A helical minibinder against a PemK-like, MazF-like toxin

The starting design is a 90-residue minibinder that rests three helices and its C-terminal end against a PemK-like, MazF-like toxin from a Mucilaginibacter type II toxin-antitoxin system. All structures and binding outcomes described here are computed, and none is measured.

Target sequence: MSFKEGHIVALNFEMPNDGSYLEHPAVIISCDEVYSKDKCYVCVMISGTEQTDRFSFKLDSTMYEKPHIGKKSQVRCHLILYVLEKYILDLQPFNKLTPQAMERLIAHINDATFDAA

Starting binder sequence: MSIKEKLDEYFARAQFLIDEADRANERVANGEITEEEAEALIKEYVKLIYEAADNAEATYKEGGEDYLTEEQFEKIVNSLRAQAWNYENV

Here is the predicted structure of the unmutated complex.
């Protein structure tokens, strides 16, 4: 099964030196063609920290397709990464950002990370 | 119970708890319980999901390869743990 733009997943990287895992939540921002061409995704990291800067996109309960009132998280808009499918731990996405939230997120990435202003 | 039946029971238990965590969030959104009540429930559900995954691993080592390859088993368990982990971290 392929994941879609807006899906929230848990990423895992196996550390080559000691076999430990680095787990991190992320949102998929790439379109279907990225997956069809290279079996990968472009993701942006989610963090549970409260400290904010220009790269923060704060998430609230209204932004999730499935109600979620957990940790107050932010998308770290500068932490963009390429991810092979095998590094996604989930068989099904944890949740999905609404189309409106995704539109705002992409705008923030352009504005903050790529200095599109 | 057979190893297959035990594994299937742990997988079903973990999935049930994941669904209950989702329902707790829905109940908060509907005004039926408080955020604090849901957080307490979800915290307990997360603990039980990890326990089910740990029990599934122990059961698999008793001879589960006749039912699931190691790769198939790891994918299922990793996904269950990832769901619980996301409730803790998202």
């Amino acid at each position: 099964m392929s994941f879609k733009e807006g899906h929230i997943v848990a990423l895992n990287f196996e550390m080559p030196n000691d076999g430990s895992y680095l787990e991190h939540p992320a949102v998929i921002i790439s379109c279907d063609e990225v997956y069809s061409k290279d079996k990968c995704y472009v993701c942006v990291m989610i963090s549970g920290t409260e400290q904010t800067d220009r790269f923060s996109f704060k998430l609230d309960s209204t932004m999730y397709e499935k109600p979620h009132i957990g940790k107050k998280s932010q998308v770290r808009c500068h932490l963009i990464l390429y991810v092979l499918e095998k590094y996604i731990l989930d068989l099904q996405p944890f949740n999905k950002l609404t189309p409106q939230a995704m539109e705002r997120l992409i705008a923030h990435i352009n504005d903050a990370t790529f200095d599109a202003a | 119970m057979s190893i297959k039946e035990k594994l299937d029971e742990y997988f079903a238990r973990a999935q049930f708890l994941i669904d209950e965590a989702d329902r707790a969030n829905e109940r908060v959104a509907n005004g039926e319980i408080t955020e604090e009540e849901a957080e307490a429930l979800i915290k307990e559900y997360v603990k039980l999901i990890y326990e089910a995954a740990d029990n599934a691993e122990a059961t698999y080592k008793e001879g589960g390869e006749d039912y699931l390859t190691e790769e198939q088993f790891e994918k299922i368990v990793n996904s269950l743990r990832a769901q619980a982990w996301n409730y803790e971290n998202v």

The binder's first two helices meet the target loop from K66 to I69, where binder D22 forms a salt bridge with target K66. The third helix runs along target L89 to F94 and lays W85 against target A10, E23, H24 and P25. The binder's last residue, V90, sits among target P25, Y64 and F94.

The first candidate carries E39L in the second helix, and the complex shows essentially unchanged predicted binding. Glutamate only grazes target I69, and leucine does the same, so the added hydrophobic surface apparently finds little to cover. The starting design stays.

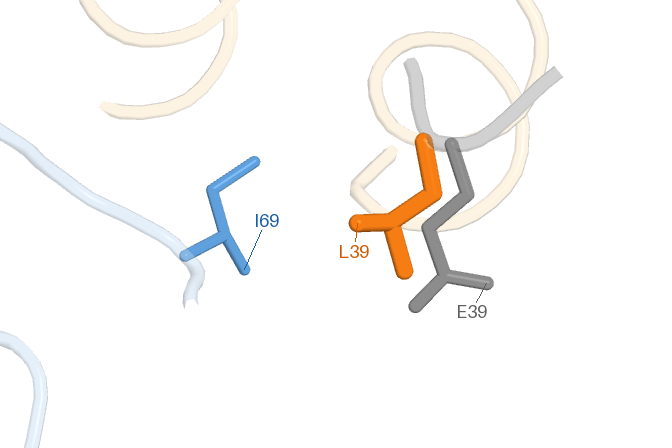
E39L beside target I69, with the old side chain in gray, the new one in orange and target residues in blue. In every panel, a dashed line is a polar contact in that particular model; the text goes by what most predictions agree on, which may be fewer bonds.

Together, N78W, W85K, Y87D and V90Q push predicted binding sharply downward. Originally, binder N78 brushes target L89, W85 covers the patch around target P25, and Y87 and V90 both touch target F94. The candidate has no reliable pose, so its new contacts are unknown. Trading three largely hydrophobic side chains for polar ones plausibly strips the interface, but no single change can be blamed, and all are dropped.

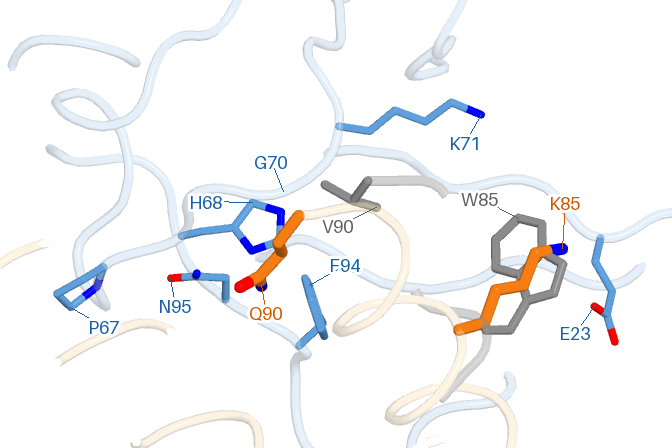
V90Q and W85K laid onto the earlier design's pose, with target E23, P67, H68, G70, K71, F94 and N95.

The next candidate has V90Y alone, and the computed verdict is an impaired binder. Tyrosine reaches farther than valine, adding target I8, I46 and H68 and a hydrogen bond to target Y64. It gives up target P25, however, and binder W85 loses target A10. The ring may be too large to fit without shifting its neighbors, and valine stays.

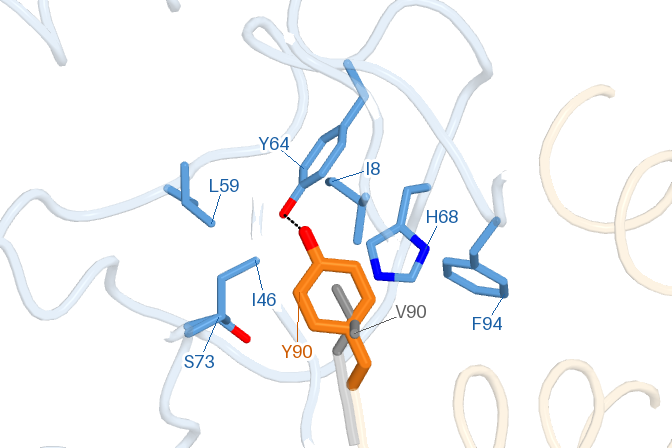
V90Y among target I8, I46, L59, Y64, H68, S73 and F94.

With W85Y in the third helix, predicted binding comes out stronger than for the starting design. Tyrosine keeps tryptophan's contacts with target E23, H24 and P25, lets go of A10, and adds a hydrogen bond to the E23 backbone. That bond may help, or a single ring may simply suit the patch better. This candidate becomes the best design so far.

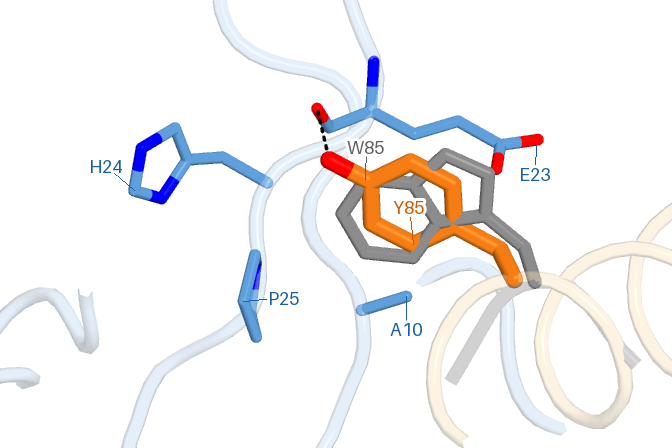
W85Y against target A10, E23, H24 and P25.

The modelled interaction of the A38K candidate loses a great deal of strength against the best design so far. Alanine, in the second helix, hardly reaches target I69. Lysine hydrogen-bonds to that residue's backbone, but binder A29 loses its hold on target P67. A long, charged side chain may disturb how this loop seats, although the contacts explain so large a loss only in part. Alanine stays.

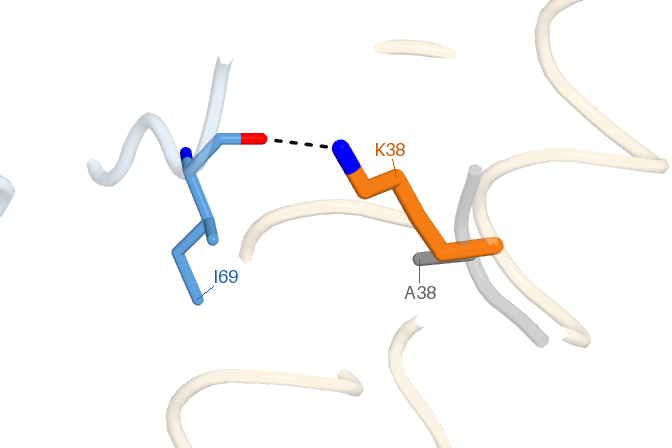
A38K beside target I69.

V90F is predicted to make the design bind the target worse. Like tyrosine, phenylalanine picks up target I46 and H68 and leaves P25. Binder N25 also loses its contact with target H68 and its hydrogen bond to the I69 backbone, and binder Y85 loses its bond to target E23. Since both rings cost binding in the predictions, bulk is a likelier cause than the hydroxyl. Valine stays again.

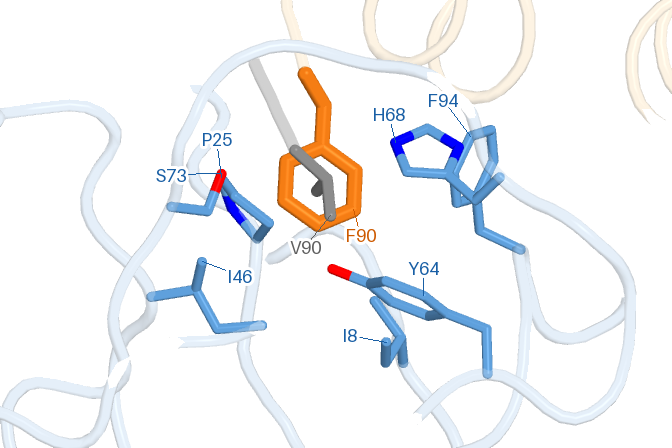
V90F among target I8, P25, I46, Y64, H68, S73 and F94.

Following Y87R in the third helix, the complex shows improved predicted binding. Arginine rests on target F94 as tyrosine does, but brings its positive charge close to target K66, which is ordinarily unfavorable. Binder N86 gains a hydrogen bond to the backbone of target V9, while binder Y85 slips off target H24 and P25. These mixed shifts do not clearly account for the gain. The change is carried forward alongside W85Y.

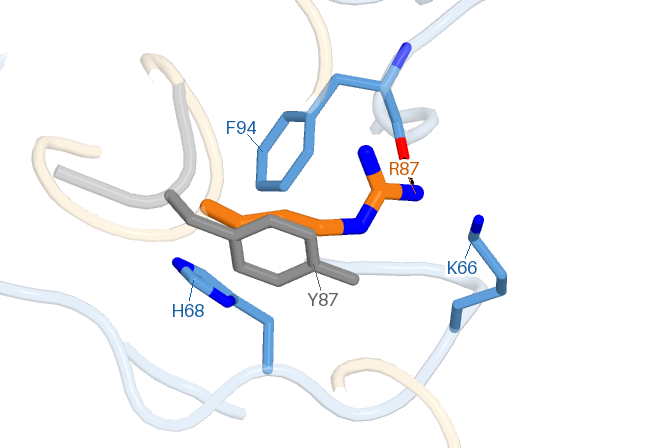
Y87R with target K66, H68 and F94.

A40E, in the second helix, leaves predicted binding about where it is. Neither alanine nor glutamate makes lasting contact with the target, so the new charge presumably has no partner. The change is not kept.

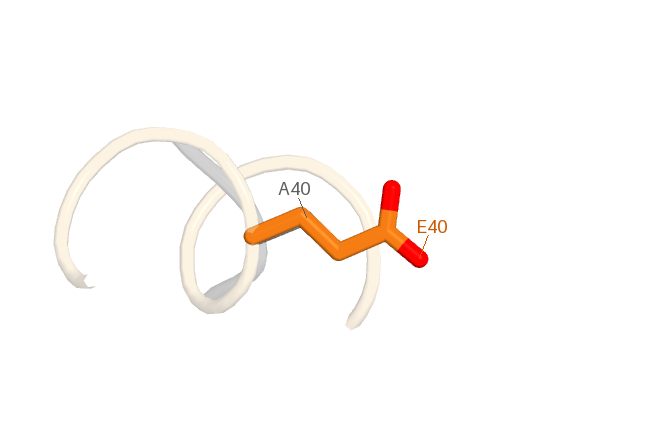
A40E, with no target residue close enough to be drawn.

For the S79F candidate, the computed verdict is a weaker binder. Serine, in the third helix, lies against target D90 and L91 and hydrogen-bonds to the L91 backbone. Phenylalanine extends the contact to target Q92 but cannot make that bond, and binder N86 loses its bond to target V9. Exposed backbone here seems better served by a small polar partner, and serine stays.

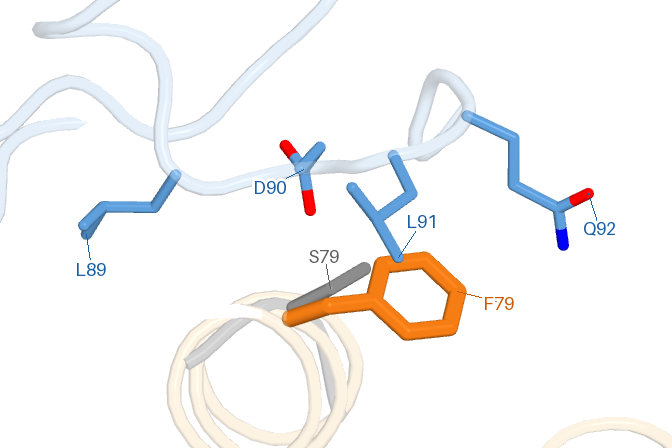
S79F along target L89, D90, L91 and Q92.

With N25M in the first helix, predicted binding comes out weaker than for the best design so far. Asparagine touches target P67 and H68 and hydrogen-bonds to the I69 backbone. Methionine lies on H68 and I69, losing both P67 and the bond. Binder K75 gains a contact with target L91, but this apparently does not make up for the missing polar anchor. Asparagine stays.

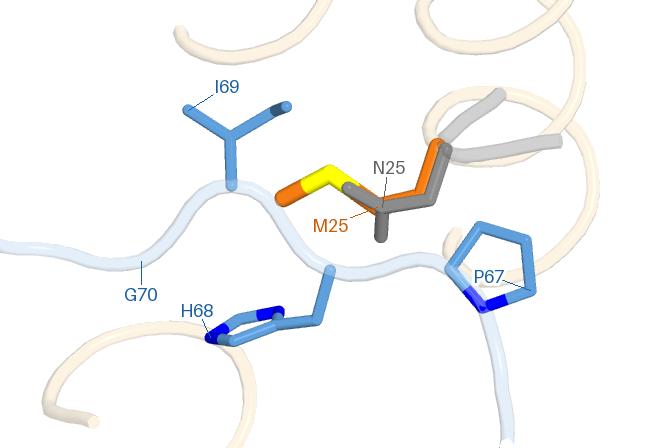
N25M beside target P67, H68, I69 and G70.

The modelled interaction of the E65D candidate keeps roughly the strength of the best design so far. This binder loop position has no steady contact with the target in either form, and the change shortens the side chain while preserving its charge. It is not kept.

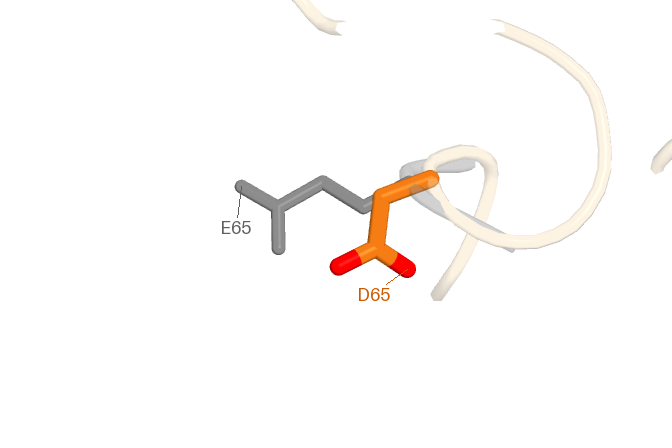
E65D, with no target residue near enough to appear.

V28L, A29L, Q83M and V90I together are predicted to make the design bind far worse. Beforehand, binder V28 and A29 touch target I69 and P67, Q83 hydrogen-bonds to target D90 and the Q92 backbone, and V90 occupies its hydrophobic pocket. The candidate settles into no dependable pose. Crowding by the three larger aliphatic residues and loss of the glutamine's bonds are both plausible causes, and they cannot be separated. None of the changes is kept.

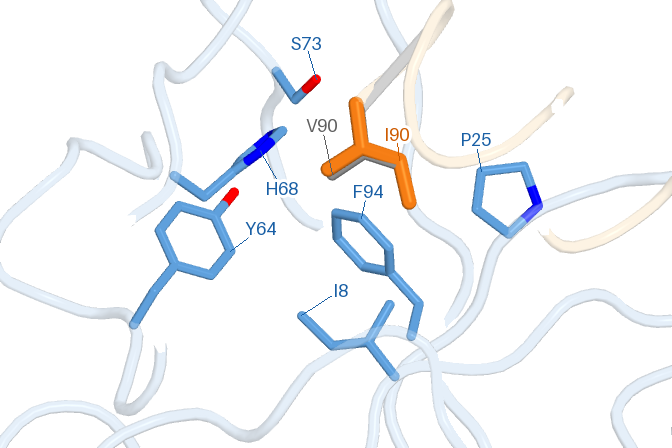
V90I among target I8, P25, Y64, H68, S73 and F94.

Following A29G in the first helix, predicted binding is about the same. Without its methyl group, the position no longer touches target P67, while the backbone of binder N89 gains a hydrogen bond to target S73. The alanine contact is either minor or compensated, which suggests that its loss alone does not explain the A38K result. Alanine stays.

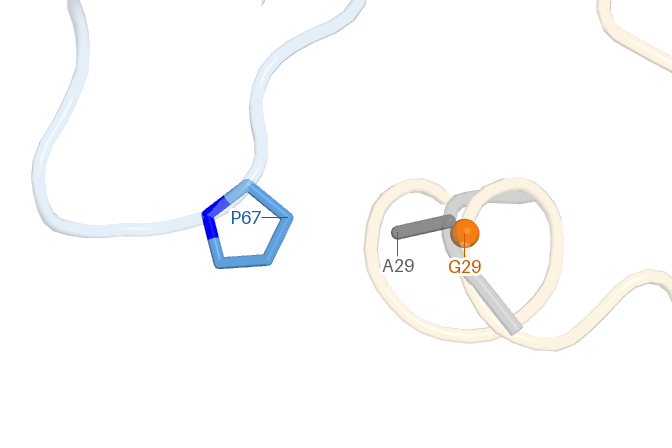
A29G beside target P67.

The combination of V28A, L80A, Y85F and N86S pushes predicted binding upward. Binder A28 still touches target I69, and position 80 has no steady target contact before or after. Binder F85 covers target E23, H24 and P25, where tyrosine has been touching only E23. Binder S86 keeps asparagine's contact with target F94 but loses the bond to V9. Restored ring packing is a reasonable explanation, though no change is tested alone, and the tyrosine hydroxyl appears dispensable. All four are carried forward.

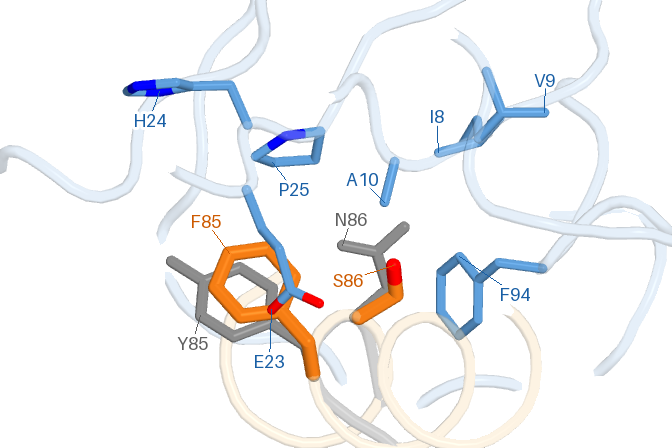
Y85F and N86S with target I8, V9, A10, E23, H24, P25 and F94.

For N25D, the computed verdict is a roughly equivalent binder. Aspartate preserves asparagine's contacts with target P67 and H68 and its bond to the I69 backbone, and adds a hydrogen bond to H68. Set beside methionine, this suggests that the position needs a short hydrogen-bonding side chain, whether neutral or acidic. Asparagine stays.

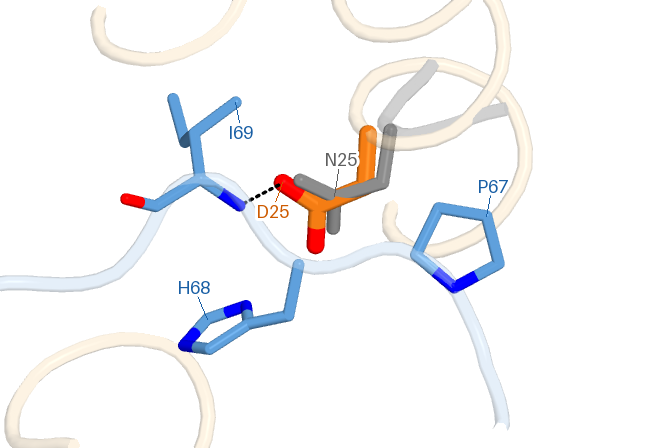
N25D beside target P67, H68 and I69.

With E26M in the first helix, predicted binding comes out about equal to that of the best design so far. Both side chains only skim target P67, so their chemistry probably matters little. The change is not kept.

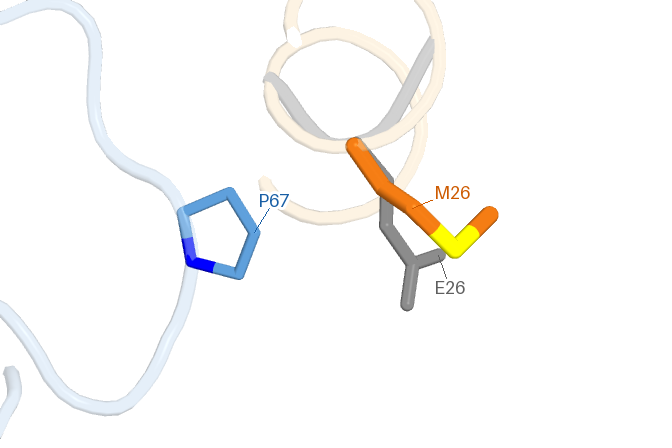
E26M beside target P67.

The modelled interaction of the A82P candidate falls far below that of the best design so far. Alanine lies against target L89, whereas the proline candidate yields no trustworthy pose. Proline lacks the backbone NH that a helix needs, so it probably distorts the third helix, which holds much of the interface. Alanine stays.

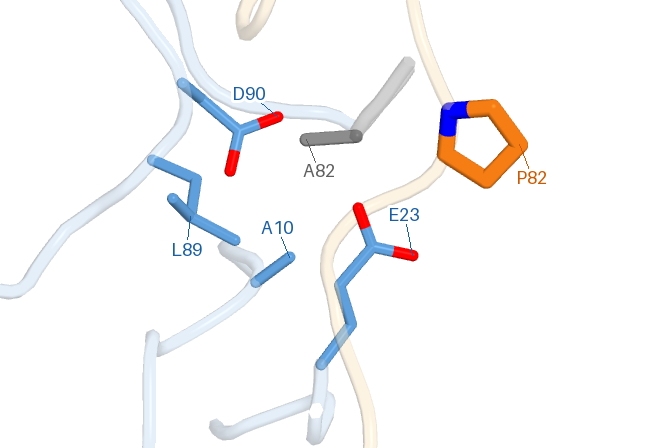
A82P laid onto the earlier design's pose, with target A10, E23, L89 and D90.

The best design overall differs from the start by V28A, L80A, W85F, N86S and Y87R. It is predicted to bind far better than the starting design, and its interface is modelled with confidence.

Final binder sequence: MSIKEKLDEYFARAQFLIDEADRANERAANGEITEEEAEALIKEYVKLIYEAADNAEATYKEGGEDYLTEEQFEKIVNSARAQAFSRENV

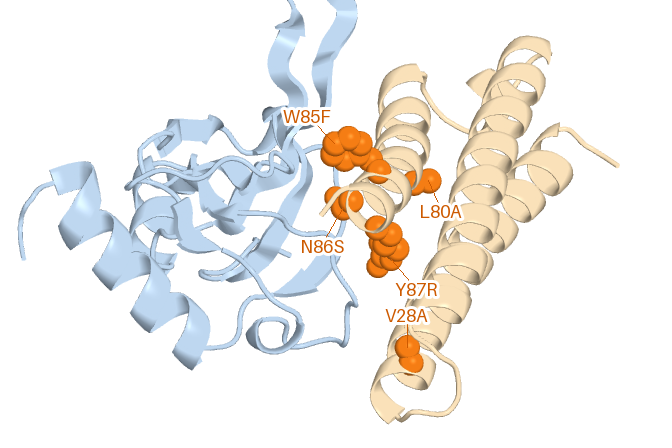
The whole final complex, with the target in pale blue, the binder in pale orange and the side chains that differ from the start as orange spheres.

Against this target, the predictions favor an unbroken third helix with side chains of measured size. Binder position 85 suits a single aromatic ring over target E23, H24 and P25, position 87 does better with arginine than tyrosine beside target F94, and position 90 suits compact valine among target P25, Y64 and F94. They also favor short polar residues facing target backbone: serine at binder 79 for L91, and asparagine or aspartate at binder 25 for I69. Binder D22 and Q83 pair with target K66 and D90 in the final design, though neither is tested alone.

Small residues at binder 28, 29, 38, 82 and 86 accompany the best predicted fit, while the changes tried at 26, 39, 40 and 65 make little difference. The predictions argue against aromatic rings at 79 or 90, methionine at 25, lysine at 38 and proline at 82, and against adding contacts at the expense of those that already seat the binder.